Sequence variants of a minibinder against an Ignavibacteria nucleotide kinase

The target is a nucleotide kinase from unclassified Ignavibacteria.

Target sequence: MNSVILYTGEKGVGKSTYLQELFLLKPNVCGILQPRIKGIKFLVDIESAEKRRLELDSNSPMENVITIGDYLFSRDTFLWGTQKLTEAIMRANGLLIIDELGPLELSGAGLEPLLSEIITKSIVQKKNLLLVVRPTLIQQVIAIYGLPSPLIVWYGEKIPVESAC

Starting minibinder sequence: VTKEEIERLFREFLESKMEAHAKGDAEDRAILDRGWDVGMKIYAVPPPKAEDHYEELKSLVDRFRERMRRRQ

All structures here are computed, and every effect on binding is a prediction drawn from them, not a measurement.

Round 1 tests Met40Phe in the binder's second helix, where methionine rests against the target's Met90 and Gln125. Relative to the starting design, predicted affinity is raised, and the variant becomes the current lead. Phe40 keeps both contacts and adds target Ile89, so the ring probably covers this hydrophobic patch more fully. Elsewhere, binder Glu15 gains contact with target Leu79, binder Arg11 leaves target Gln83, and binder Glu7 now lies near the like charge of target Glu87.

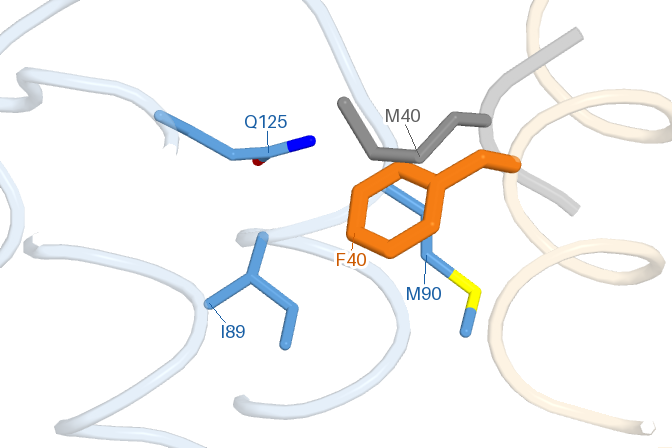
Met40Phe beside target Ile89, Met90 and Gln125, with the old side chain in gray, the new one in orange and target residues in blue. Dashes in these pictures mark polar contacts in a single prediction; the text follows the consensus of the predictions, so the two can differ.

Round 2 introduces Glu7Ser in the first helix, replacing the glutamate that sits near target Glu87 and has a backbone hydrogen bond with target Gln83. As far as predicted binding goes, the mutation is beneficial, and it is carried forward. Ser7 retains the backbone bond and adds a side-chain hydrogen bond to Gln83. The gain may reflect that bond, the removal of repulsion between carboxylates, or both.

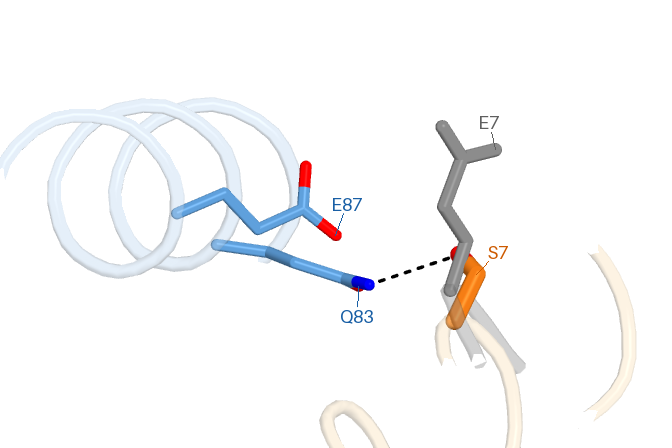
Glu7Ser with target Gln83 and Glu87.

In round 3, Tyr43Ile replaces a second-helix ring that lies against the target's Glu87 and Met90. It would seem that this leaves modelled affinity much lower, so tyrosine stays. The variant cannot be placed reliably on the target. A likely reason is that short, branched isoleucine lacks the reach and flat face of the ring.

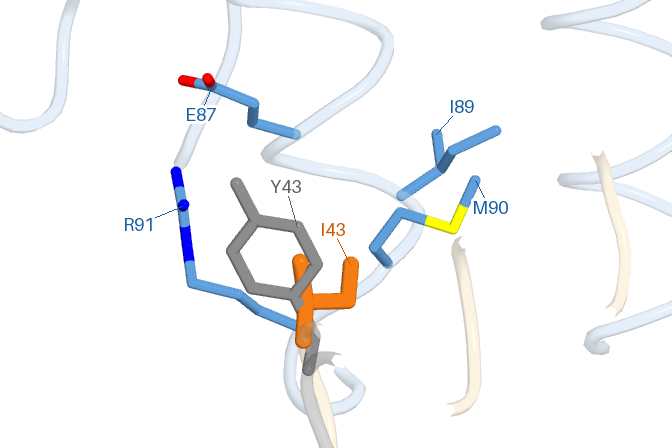
Tyr43Ile laid onto the earlier design's pose, with target Glu87, Ile89, Met90 and Arg91.

For round 4, consider Met18Ile, at a first-helix position touching the target's Pro113 and Leu114. Relative to the current lead, computed affinity is raised, and the mutation is kept. Ile18 touches the same residues, so the contacts alone do not explain the gain. One possibility is that the stiffer side chain gives up less freedom when it settles on this nonpolar surface.

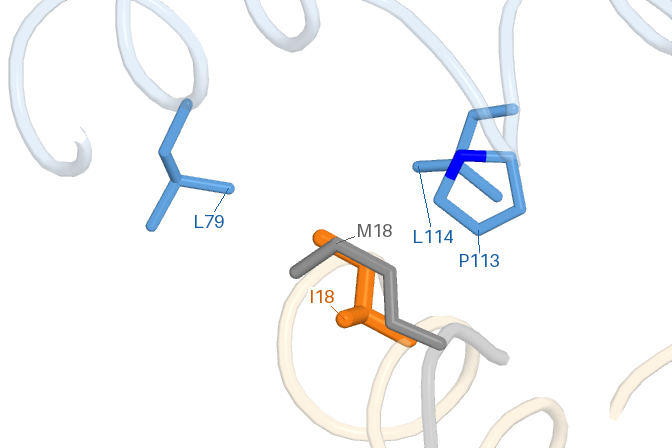
Met18Ile with target Leu79, Pro113 and Leu114.

Round 5 makes Arg11Val in the first helix, where the arginine leans on target Leu79. For predicted binding the change is detrimental, and it is dropped. Val11 contacts target Gln83 instead. Valine is probably too short to reach Leu79, which arginine can cover with the aliphatic part of its side chain.

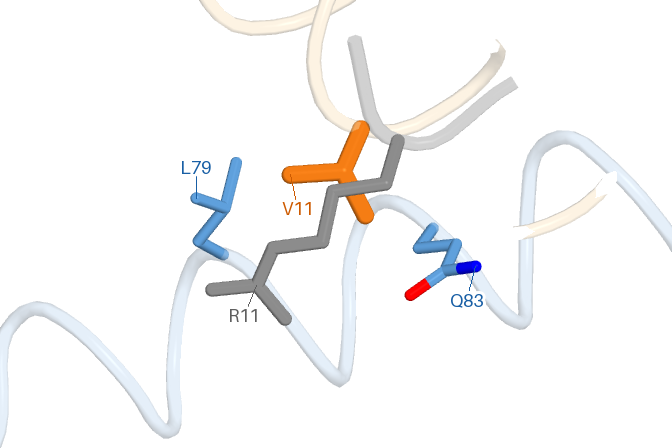
Arg11Val with target Leu79 and Gln83.

Round 6 tests Gly39Phe, at a second-helix glycine that only grazes target Met90. The mutation appears to leave predicted affinity far lower, and glycine is retained. No dependable bound arrangement emerges. The binder's helix may pass too close to the target here to leave room for a bulky ring.

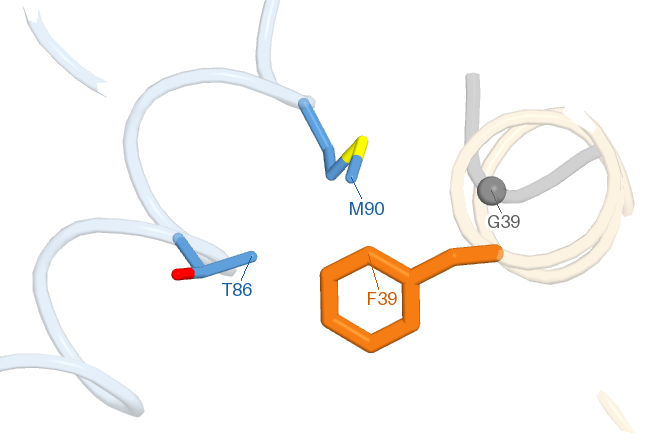
Gly39Phe with target Thr86 and Met90.

Round 7 considers Glu15Asp, which shortens a first-helix side chain resting on target Leu79. Against the current lead, expected affinity is lowered, so glutamate stays. Asp15 makes only marginal contact with Leu79. Since the charge is unchanged, the loss plausibly comes from the missing methylene group and the packing it allows.

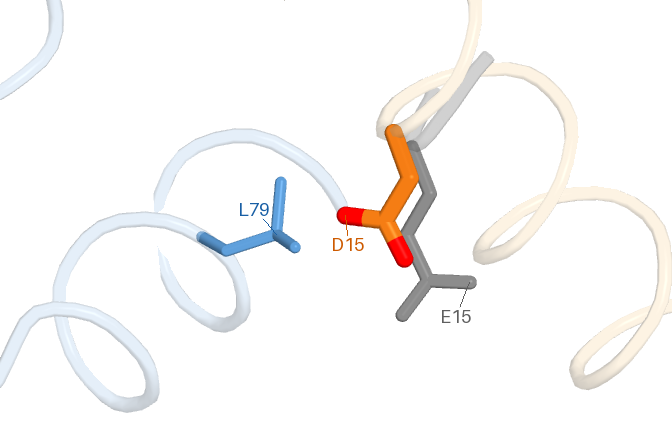
Glu15Asp with target Leu79.

In round 8, Ser7Asn replaces the binder serine that hydrogen-bonds to target Gln83 through both backbone and side chain. As far as modelled binding goes, this is strongly detrimental, and the current lead stands. Asn7 loses those bonds and merely brushes the target's Gln83 and Glu87. Although an amide can form hydrogen bonds, its geometry apparently suits this site less well than serine's hydroxyl.

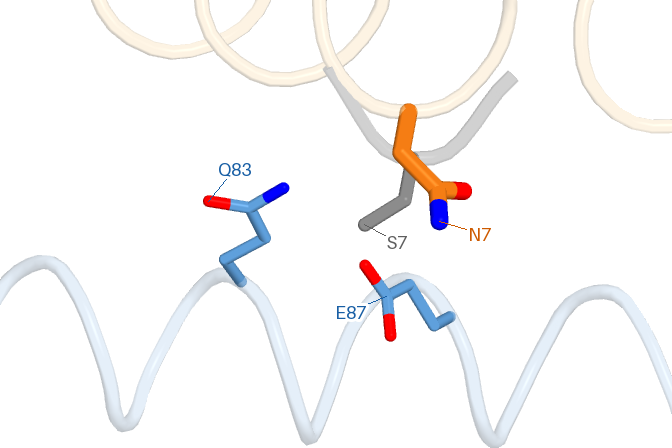
Ser7Asn with target Gln83 and Glu87.

Round 9 introduces Trp36Arg in the second helix. The tryptophan spreads across the target's Thr86, Ile89, Met90, Glu117 and Lys121 and hydrogen-bonds to Glu117. It would seem that the mutation leaves predicted affinity much lower, and it is not adopted. The position of the variant on the target is uncertain. Arginine could in principle pair with Glu117, but it presumably cannot replace the broad nonpolar face of the indole, and it would bring positive charge near Lys121.

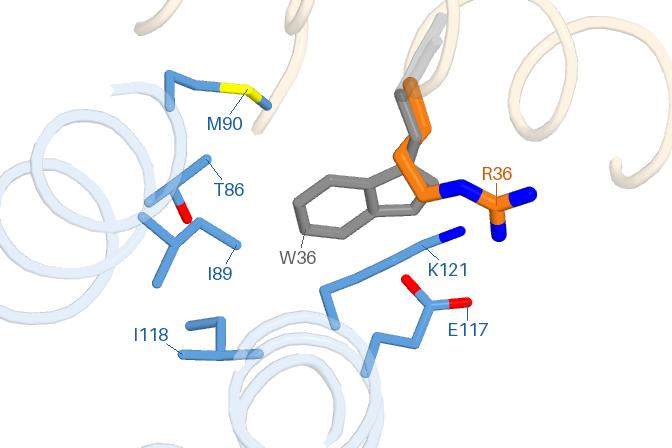
Trp36Arg laid onto the earlier design's pose, with target Thr86, Ile89, Met90, Glu117, Ile118 and Lys121.

For round 10, consider Tyr43Gln, at the binder tyrosine that covers target Glu87 and Met90. Relative to the current lead, computed affinity is sharply lowered, and tyrosine remains. Gln43 touches only Met90, while binder Phe10 loses target Thr86 and binder Phe40 loses target Ile89. Together with the isoleucine result, this suggests that the ring both supplies packing and helps seat the surrounding interface.

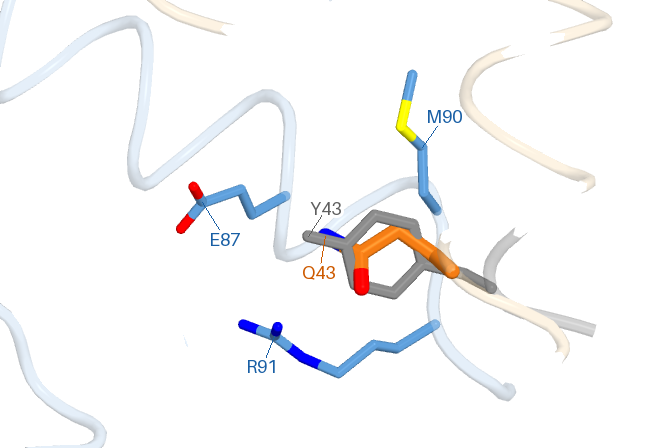
Tyr43Gln with target Glu87, Met90 and Arg91.

Round 11 tests Leu14Met in the first helix, where leucine nestles among the target's Gln83, Thr86 and Leu114. In terms of predicted binding the mutation is detrimental, and it is set aside. Met14 keeps Gln83 and Leu114 but trades Thr86 for target Thr82. Binder His21 gains a hydrogen bond to target Glu117, while binder Ser7 loses its side-chain bond to Gln83. The longer, unbranched side chain may fit less snugly and shift the helix.

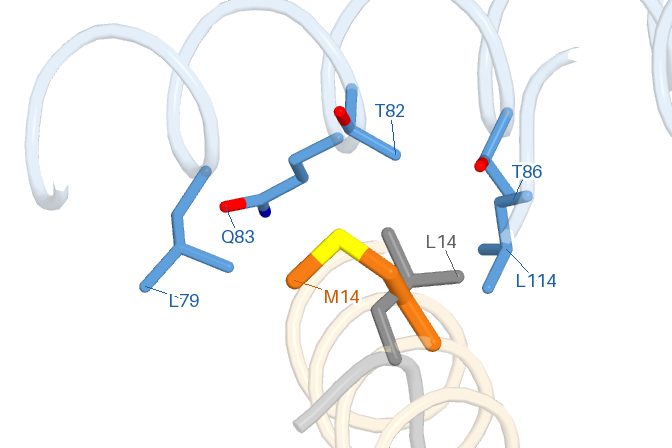
Leu14Met with target Leu79, Thr82, Gln83, Thr86 and Leu114.

In round 12, Leu14Asn puts a polar amide in place of the same leucine, between target Gln83, Thr86 and Leu114. This appears to leave modelled affinity far lower, so leucine stays. The variant yields no trustworthy complex from which to read contacts. Asparagine branches much as leucine does, but it is smaller and would probably be costly to strip of water at this site.

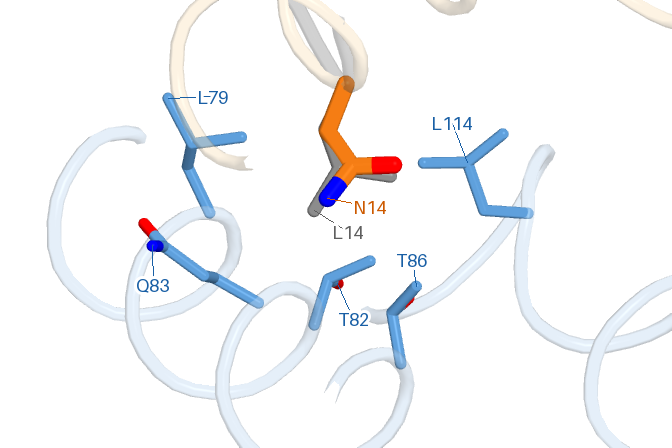
Leu14Asn laid onto the earlier design's pose, with target Leu79, Thr82, Gln83, Thr86 and Leu114.

Round 13 considers Phe10Leu, at a first-helix ring in contact with the target's Thr86, Glu87 and Met90. Compared with the current lead, predicted affinity is greatly raised, and the variant takes its place. Leu10 keeps Thr86 and Glu87 and gives up Met90, so the contacts do not account for the gain. The smaller side chain might let the helices settle more comfortably against the target.

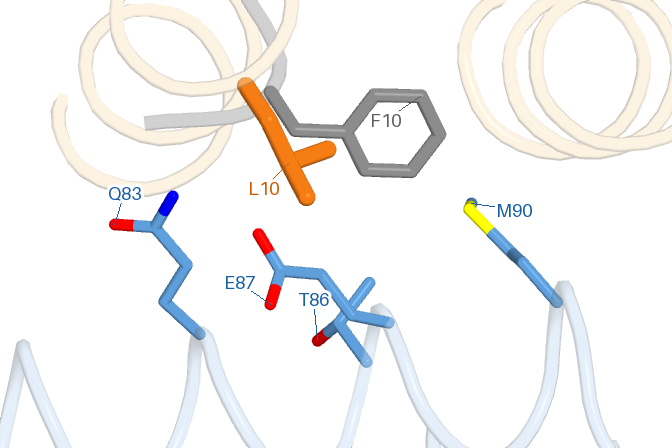
Phe10Leu with target Gln83, Thr86, Glu87 and Met90.

Round 14 makes Ser7Arg, exchanging the binder hydroxyl that bonds to target Gln83 for a long, positively charged side chain. As far as computed binding goes, this is highly detrimental, and serine is retained. No reliable binding mode is found. Any attraction to target Glu87 is presumably outweighed by the lost hydroxyl or by the difficulty of accommodating arginine.

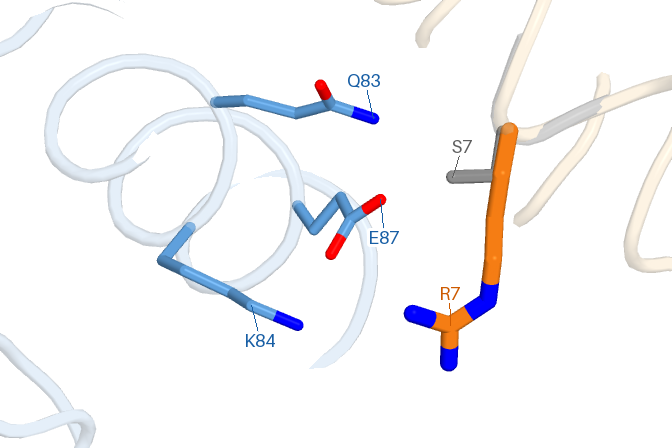
Ser7Arg laid onto the earlier design's pose, with target Gln83, Lys84 and Glu87.

Round 15 introduces Leu14Lys at the binder leucine that meets target Gln83, Thr86 and Leu114. It would seem that this leaves expected affinity much lower, and the current lead is unchanged. The variant has no well-defined placement on the target. Burying a charge is the likely cost, consistent with polar asparagine also faring much worse than leucine while nonpolar methionine loses less.

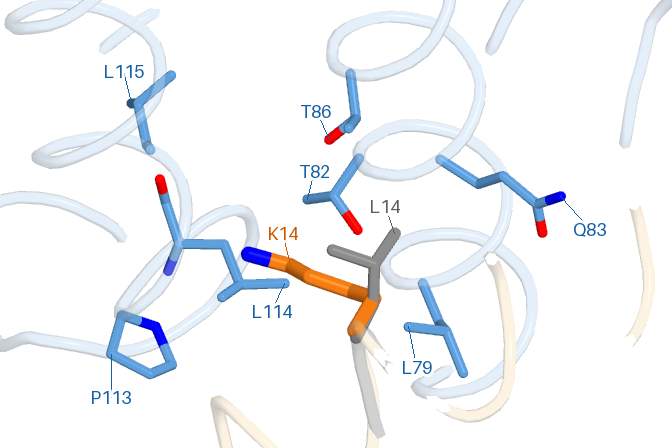
Leu14Lys laid onto the earlier design's pose, with target Leu79, Thr82, Gln83, Thr86, Pro113, Leu114 and Leu115.

For round 16, consider Ser7Ala, which removes just the binder hydroxyl that bonds to target Gln83. Relative to the current lead, predicted affinity is steeply lowered, so serine stays. The modelled complex is too uncertain to interpret. Small size alone is evidently not enough, which points to the hydroxyl as serine's advantage. That account is incomplete, since the earlier design with Glu7 holds a bound position without it.

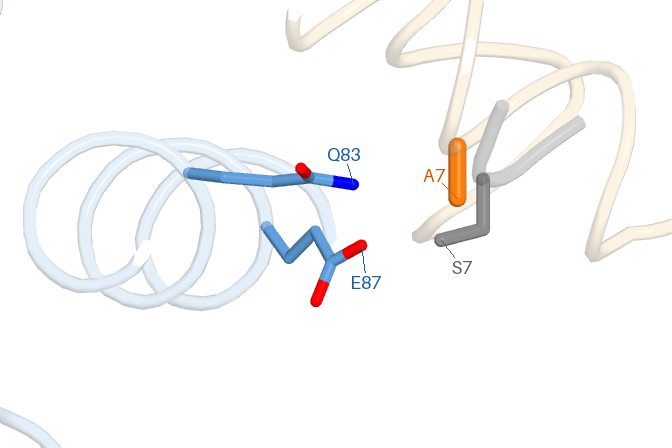
Ser7Ala laid onto the earlier design's pose, with target Gln83 and Glu87.

The best design overall comes from round 13 and carries Glu7Ser, Phe10Leu, Met18Ile and Met40Phe. It is predicted to bind far better than the starting design, and its interface is modelled with confidence.

Final minibinder sequence: VTKEEISRLLREFLESKIEAHAKGDAEDRAILDRGWDVGFKIYAVPPPKAEDHYEELKSLVDRFRERMRRRQ

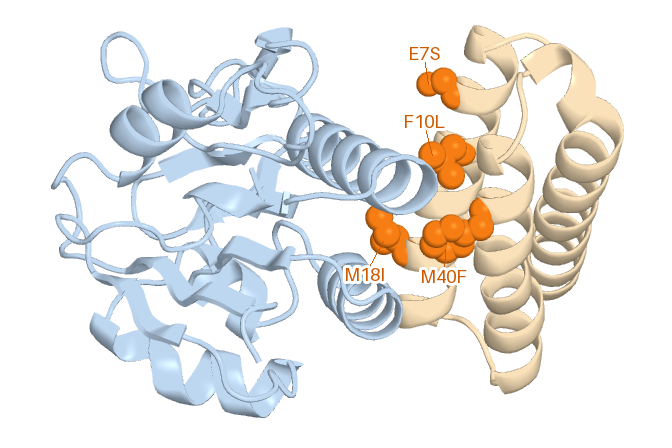
The whole final complex, with the target in pale blue, the binder in pale orange and the side chains that differ from the start as orange spheres.

Against this target, the predictions favor a binder with aliphatic side chains along its first helix and aromatic ones along its second. On the first, Leu10 lies on target Thr86 and Glu87, Leu14 sits among target Gln83, Thr86 and Leu114, and Ile18 covers target Pro113 and Leu114. On the second, Trp36, Phe40 and Tyr43 gather around target Met90, with Phe40 extending to target Ile89. Trp36 also hydrogen-bonds to target Glu117, and Tyr43 to target Glu87.

Around this core, the predictions favor serine at binder position 7 for its hydrogen bond to target Gln83. They also favor side chains long enough to reach target Leu79, as binder Arg11 and Glu15 are, and in the final model Arg11 adds a salt bridge to target Asp76. Binder Lys17 pairs with target Glu117, binder His21 touches target Pro113, and binder Asp33 remains near the like charge of Glu117, but these positions are untested.

The changes to avoid, by the same predictions, are polar or charged residues at binder position 14, a bulky ring in place of Gly39, loss of the aromatic side chains at 36 and 43, replacement of Ser7, and shorter side chains at 11 and 15. Size is best judged site by site, since phenylalanine is preferred to methionine at position 40, whereas leucine is much preferred to phenylalanine at position 10.